Student: Which surface does this nanobody cover on Mycobacterium prephenate dehydratase? Here are the sequences.

Target, the prephenate dehydratase domain: RIAYLGPQGTFTESALLQMISGAMVPGGDADDTAVTPVPTDSTPAGLEAVRSGAADYACVPIENSIEGSVLPTLDSLAVGAPLQIFAELTLAVSFSIVVRPDHDGDVGTVAAFPVAAAQVRRWLAEHLPAAQLVPAHSNAAAAADVAGGRADAGISTALAAERYGLRSLAAGVVDEPNARTRFVLVGR

Starting nanobody: EVQLVESGGGLVQPGRSLTLSCAASGFTISRRFMGWYRQAPGKQRELVAAIGNDYTMYADSVKGRFTISRDNAKNSIYLQMNSLRPEDTALYYCAAFFSIDGDSYWGQGTQVTVSS

Folding the sequences together gives this model.
Amino acid sequence: RIAYLGPQGTFTESALLQMISGAMVPGGDADDTAVTPVPTDSTPAGLEAVRSGAADYACVPIENSIEGSVLPTLDSLAVGAPLQIFAELTLAVSFSIVVRPDHDGDVGTVAAFPVAAAQVRRWLAEHLPAAQLVPAHSNAAAAADVAGGRADAGISTALAAERYGLRSLAAGVVDEPNARTRFVLVGR
Amino acid sequence: EVQLVESGGGLVQPGRSLTLSCAASGFTISRRFMGWYRQAPGKQRELVAAIGNDYTMYADSVKGRFTISRDNAKNSIYLQMNSLRPEDTALYYCAAFFSIDGDSYWGQGTQVTVSS
Repeated sequence: RIAYLGPQGTFTESALLQMISGAMVPGGDADDTAVTPVPTDSTPAGLEAVRSGAADYACVPIENSIEGSVLPTLDSLAVGAPLQIFAELTLAVSFSIVVRPDHDGDVGTVAAFPVAAAQVRRWLAEHLPAAQLVPAHSNAAAAADVAGGRADAGISTALAAERYGLRSLAAGVVDEPNARTRFVLVGR
Repeated sequence: EVQLVESGGGLVQPGRSLTLSCAASGFTISRRFMGWYRQAPGKQRELVAAIGNDYTMYADSVKGRFTISRDNAKNSIYLQMNSLRPEDTALYYCAAFFSIDGDSYWGQGTQVTVSS
């Protein structure tokens, strides 16, 4: 059982899925049937699930190239029972601009997590200059807002687009092409 | 240790104003993405305002009425809430964003109640 920051469709889930497919999870076989991803509301909650035994591992972000250290991860690792890092994986960060499959017409609103919106500003200015940005509490939430009709488009992940059945207006969008986030697999 | 402490909530009449404050400790807020969430009884928590290095974002329901700001010298952010309405009644949380996926610290919240 592996905790990660939910909901489904986050970069953290993408990192976990790559760790599983790359056989980076201790005790995991090639068939991956022993691995069950468990979304959590926060990275500290995921790490606490490992300490309490509710999860065997947690996949958590630890550093990104734009903002540096991920303090919730570092603080949670520093307190309580000691935990160990068993694997690491670095993802390139890029975004999908998503809409509902049946969307036709202009895009008046774009749901985005504020950190994501900052990383696609050039694309938005060029392609959707009149659209209003509305905040979402995560990249996956931006996709959910689009799927639920609360926004016309969203800045999200390719994984979230797939999971919510959304269409991409653009993929691989990022103003800084070297944007990276490092994830670690943590356990006892 | 990261802590966020909200203050400035209270009971106010519709049409009045209130300023919320959030003092951060354990990290420097400069260039950090910060925000205000609110949660009304029986509803999902929503992000109502966010501030980054050189931009702000607001939910449609508060745009034009609420202003987020930061004071790096005091390591604090603020939410100026004007023209308050009964539907603005909620517990308001300060948040700091530390990852691309939205992971954050939150404070304990400060209650804002708008009623006659």

Tutor: It covers a patchwork of helices, strands and loops. Its CDR3 loop reaches target F11, T12, T43, L71, P72 and F113, while CDR1 and CDR2 lie over the helix running from target P114 to R121. Numbering is sequential along each chain, with no antibody scheme. All structures and outcomes here are computed predictions, not lab measurements.

Student: What happens to binding in the first trial, when the binder carries F98->Y + D103->E?

Tutor: It is predicted to stay level, so the start remains the running best. In CDR3, binder F98 rests against target L71 and P72, whereas tyrosine keeps only P72. Binder E103 preserves the aspartate's hydrogen bonds to target T43, which may explain why the longer acid is tolerated.

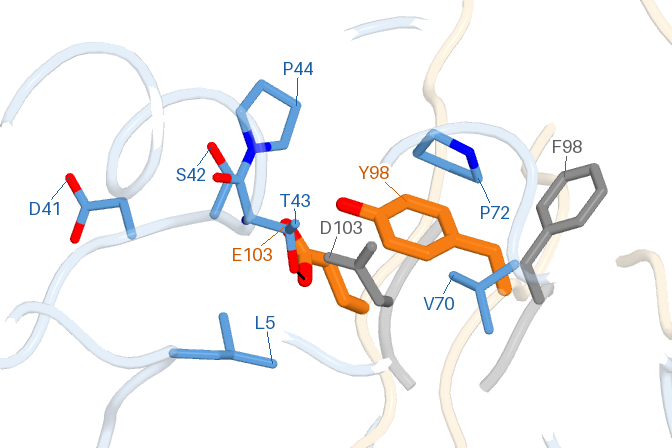
F98->Y + D103->E near target T43 and P72, with old side chains gray, new ones orange and target residues blue. Here and below, any dashes link polar atoms that lie close in one sampled model; only those that persist from model to model count as bonds in the text.

Student: Tell me plainly whether Y58->L + F98->L helps or harms.

Tutor: Neither, by the prediction, and neither swap is kept. Binder position 58 in CDR2 only grazes target L133 and P135 with either side chain. Binder L98 loses target L71 but holds P72, suggesting that an aromatic ring is dispensable here.

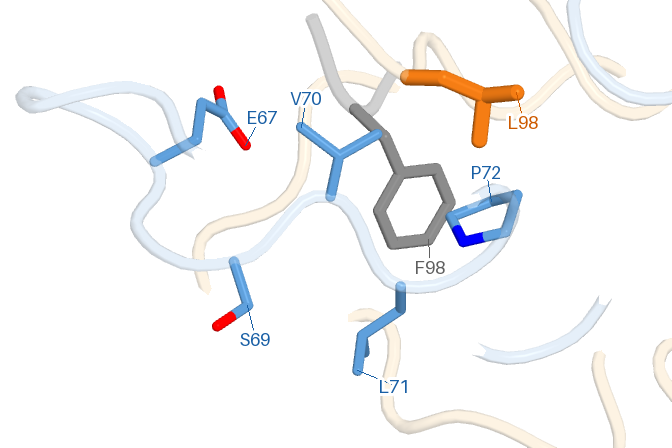
F98->L beside target V70, L71 and P72.

Student: Weaker or stronger with F97->M + D101->L?

Tutor: Weaker, as modelled. Binder M97 keeps the phenylalanine's contact with target F113 and adds P114. Binder D101 hydrogen-bonds to target T12 and the backbone of F11 and T12. Leucine cannot do that, and settles against target F11, P61 and F183. The salt bridge from binder R32 to target E67 also goes. Lost polar bonds are a plausible cause, though the swaps aren't separated.

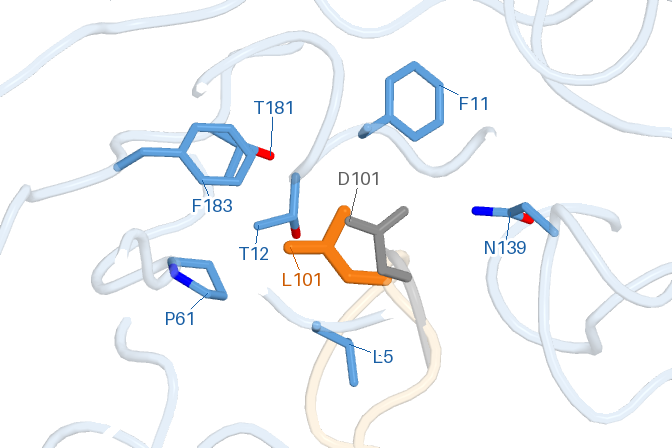
D101->L among target F11, T12, P61 and F183.

Student: Y55->Q + S99->W: good idea or bad idea?

Tutor: Neither, really; predicted binding holds steady, and the start stays. Binder Y55 in CDR2 lies against target P114, A118 and R121, while glutamine hardly reaches that helix. In CDR3, tryptophan replaces a loosely engaged serine and meets target F11, P61, T181 and F183. A gain there may offset a loss in CDR2.

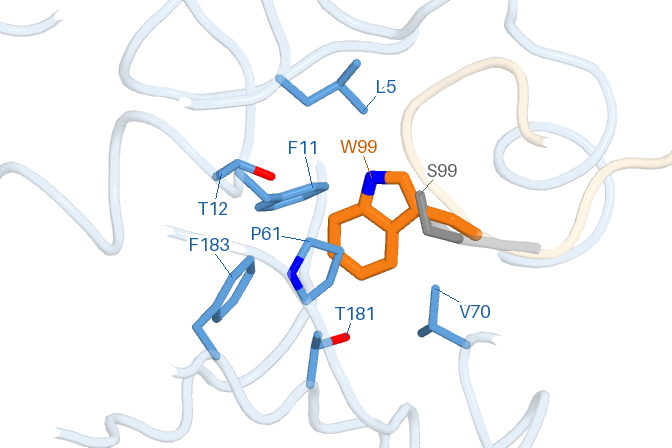
S99->W with target F11, P61, T181 and F183.

Student: What happens with F97->Y + D103->S?

Tutor: Binding is expected to stay level, so the running best is unchanged. Binder Y97 retains target F113 and adds V115. Binder S103 gives up target L5 and the bond to T43's backbone, but still hydrogen-bonds to that threonine. A negative charge therefore seems optional at 103.

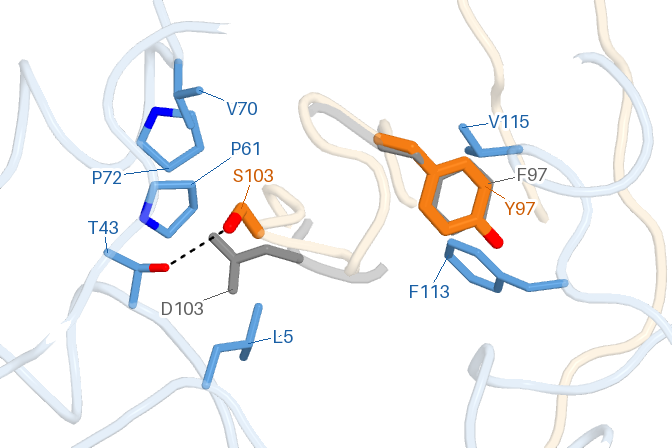
F97->Y + D103->S near target T43, P72, F113 and V115.

Student: Does Y55->Q + F97->R help or harm?

Tutor: It harms predicted binding. Binder Q55 keeps target A118 and R121 but loses P114. Binder R97 still meets target F113, while binder R32 loses its salt bridge. Since Q55 also appears in a level trial, suspicion falls on arginine, a charge against a nonpolar patch. That remains an inference, because W99 could have masked a cost of Q55.

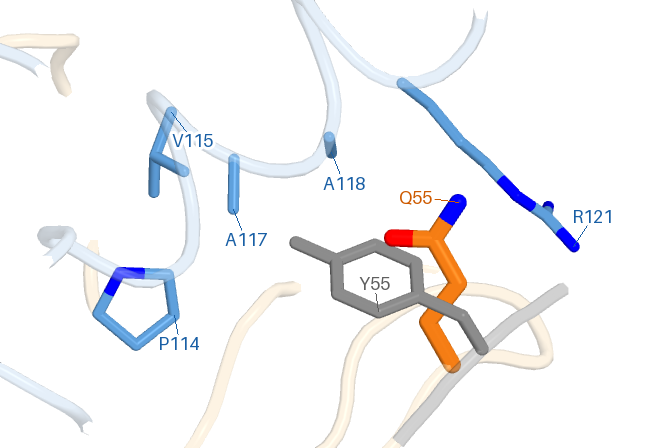
Y55->Q beside target P114, A118 and R121.

Student: Weaker or stronger with I100->L + D101->L?

Tutor: Weaker, in the prediction. Binder I100 touches target F11, F95 and V115, and its backbone bonds to N139. Leucine keeps only V115 of these, shifting toward target I66, V93 and Q119. Binder L101 again trades hydrogen bonds for nonpolar contacts, and binder D103 loses a bond to target T43. Greasy contact apparently cannot replace this loop's polar anchoring.

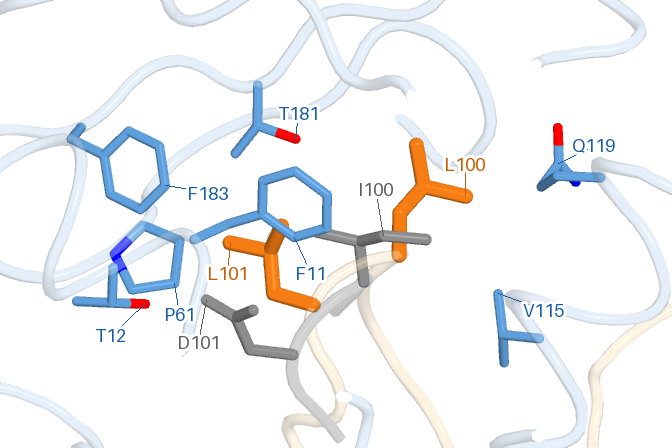
I100->L + D101->L among target F11, T12, V115 and F183.

Student: Is D101->I + D103->T a good or bad idea?

Tutor: A bad one by the prediction; binding drops. Binder I101 nestles among target F11, P61, V93 and F183 without the aspartate's hydrogen bonds. Binder T103 touches target L5 and V70 but, despite its hydroxyl, makes no bond to T43. Losing both polar attachments, along with binder R32's salt bridge, probably outweighs the new packing.

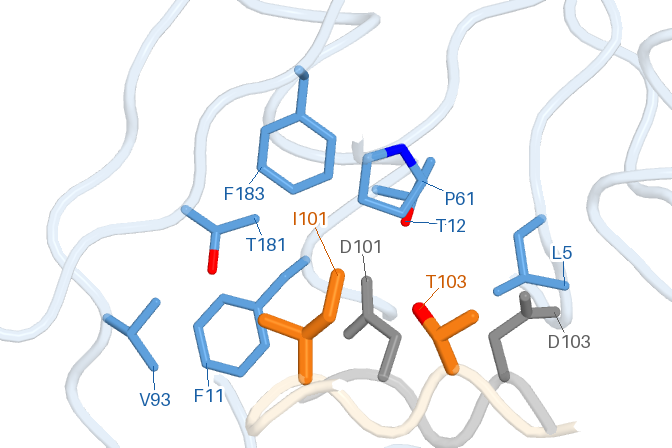
D101->I + D103->T with target L5, F11, T12 and V93.

Student: What happens when the binder carries Y55->F + I100->V?

Tutor: Predicted binding improves, and this becomes the running best. Without the hydroxyl, binder F55 sits on target A117 and A118, leaving P114 and R121. The smaller V100 exchanges target V115 for V93 while keeping F11, F95 and its backbone bond to N139. Either swap might improve the nonpolar fit. Binder F27 leaves target L71, but it does so in every trial so far, whatever the outcome.

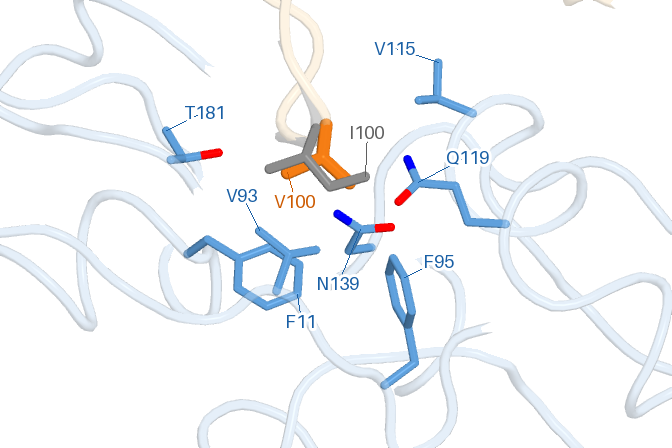
I100->V among target F11, V93, F95 and N139.

Student: Plainly, does M57->N + D101->I help or harm?

Tutor: It harms predicted binding greatly. In the running best, binder M57 in CDR2 lies across target P114 and the strand around L133, while binder D101 bonds to target F11 and T12. The variant cannot be placed reliably, so there are no new contacts to read. It may undermine a nonpolar anchor and a polar one together.

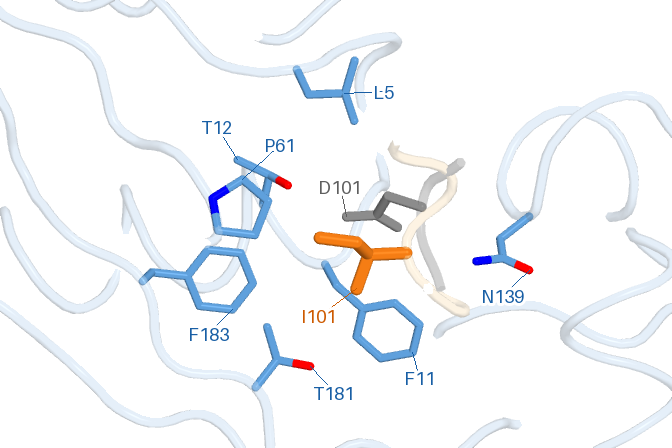
D101->I with target F11, T12 and N139.

Student: Weaker or stronger with F98->L + D103->P?

Tutor: Weaker, as computed. Binder L98 keeps target V70 but loses L71, P72 and a backbone bond to N64. Binder P103 abandons the hydrogen bond to target T43 and touches F113 instead. Leucine is tolerated in an earlier trial, so proline, which restricts the backbone and has no polar side chain, is the likelier cause.

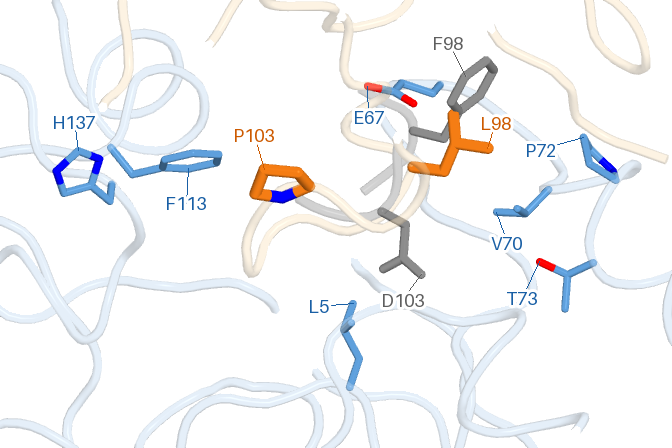
F98->L + D103->P near target V70, P72 and F113.

Student: G52->Y + S104->A: good idea or bad?

Tutor: Good; predicted affinity rises, and both swaps join the running best. Binder G52 in CDR2 has no lasting contact, whereas tyrosine reaches target A118. Binder position 104 only brushes target P72 either way, so the added ring seems the better explanation. Elsewhere, binder Q44 gains a hydrogen bond to target H137, and binder D54 forms a salt bridge with target R121.

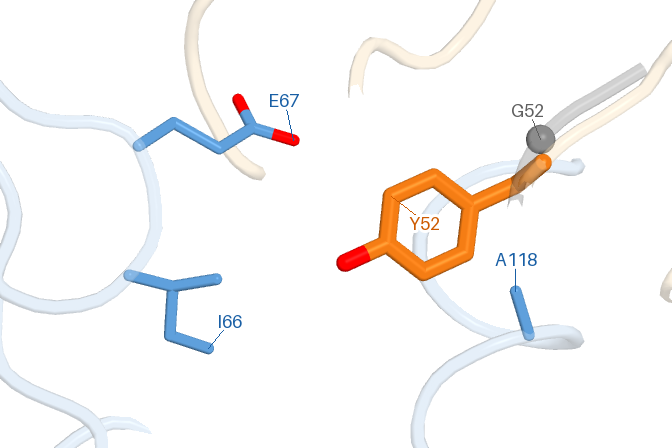
G52->Y with target I66, E67 and A118.

Student: What happens with D54->G + S99->T?

Tutor: Modelled binding stays level, and neither swap is carried forward. Glycine removes the salt bridge to target R121, while threonine sits more firmly than serine against target P61 and V70. Either the bridge matters little or the changes compensate.

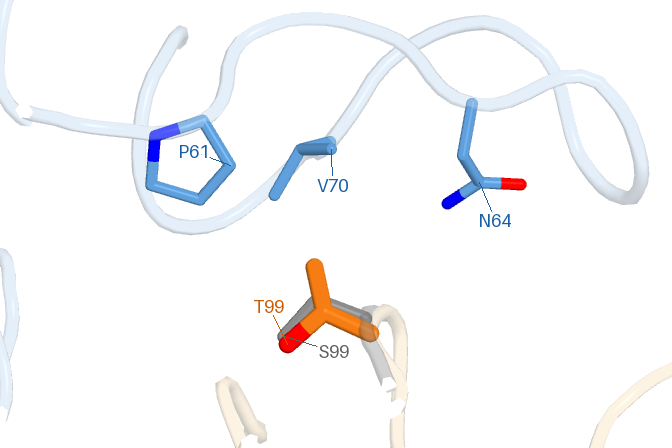
S99->T beside target P61, N64 and V70.

Student: Does F33->V + A104->S help or harm?

Tutor: It helps slightly in the prediction, giving a new running best. In CDR1, binder F33 touches target V115 and A118, while valine touches P114 and V115. Binder Y52 now reaches target R121, perhaps because its smaller neighbour leaves room, although the bonds from binder Q44 and D54 disappear. The restored S104 still only skims target P72.

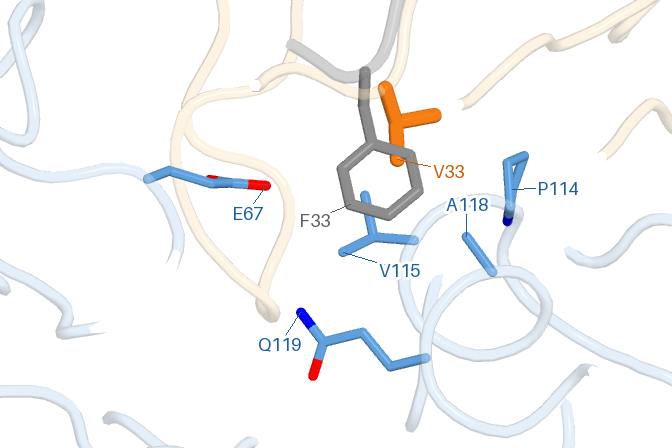
F33->V near target P114, V115 and A118.

Student: Weaker or stronger with M57->L + V100->I?

Tutor: Neither, as predicted, so the running best stands. Binder L57 loses target A112 but retains P114, L133 and P135. Binder I100 keeps valine's contacts and adds target F95. Both sites seem to accept similar aliphatic side chains.

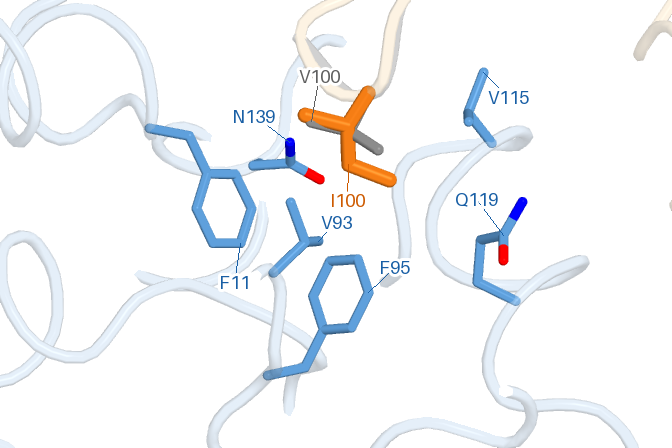
V100->I among target F11, V93, F95 and N139.

Student: And V33->W + Y52->V, good idea or bad?

Tutor: Bad; computed binding falls, and the swaps are dropped. Binder W33 keeps target V115 but leaves P114 for E67 and Q119. Binder V52 scarcely reaches target A118, where tyrosine covers both A118 and R121. The helix seems to prefer the bulk at 52, though neither swap is tested alone.

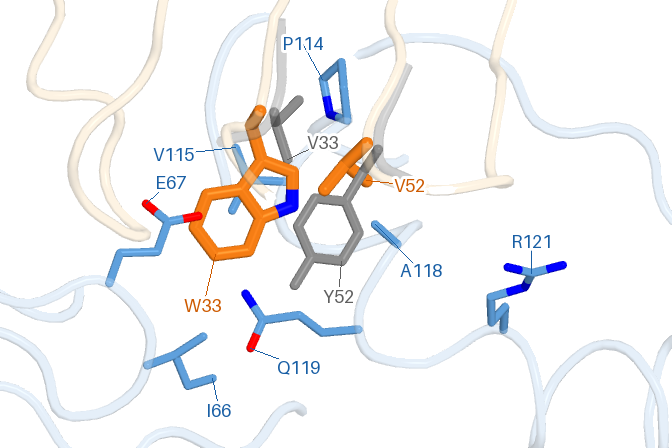
V33->W + Y52->V with target E67, V115, A118 and R121.

Student: Which design is best overall?

Tutor: The one carrying F33->V + G52->Y + Y55->F + I100->V. It is predicted to bind far better than the start, with a confidently modelled interface.

Its sequence: EVQLVESGGGLVQPGRSLTLSCAASGFTISRRVMGWYRQAPGKQRELVAAIYNDFTMYADSVKGRFTISRDNAKNSIYLQMNSLRPEDTALYYCAAFFSVDGDSYWGQGTQVTVSS

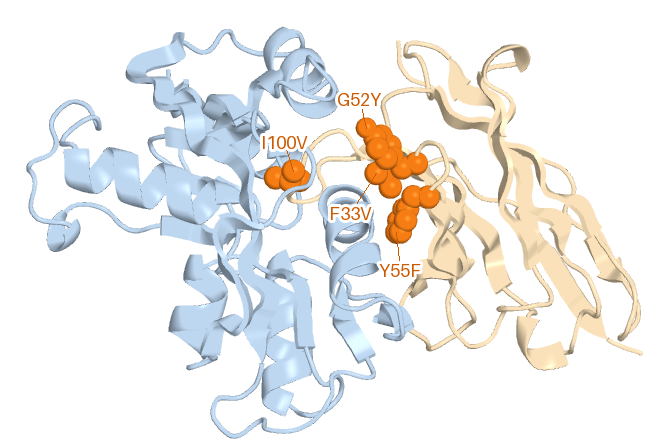
The final complex, with the target pale blue, the binder pale orange and side chains that differ from the start as orange spheres.

Student: So what does this target want from a binder?

Tutor: The predictions favor polar anchors in CDR3, surrounded by nonpolar packing. That means aspartate at binder 101 for target F11 and T12, and a side chain at 103 that bonds to target T43, as aspartate, glutamate and serine do. Around them, they favor an aromatic at binder 97 against target F113, a ring or leucine at 98, and valine or isoleucine at 100.

Along the target's P114 to R121 helix, they favor a small nonpolar residue at binder 33, tyrosine at 52, phenylalanine at 55, and methionine or leucine at 57. The best design also keeps binder R32 paired with target E67, and binder Y105 with target D75.

They most consistently disfavor leucine or isoleucine at binder 101. Arginine at 97, proline or threonine at 103, asparagine at 57, and tryptophan at 33 with valine at 52 also appear only in losing designs, though paired swaps leave each one's share uncertain.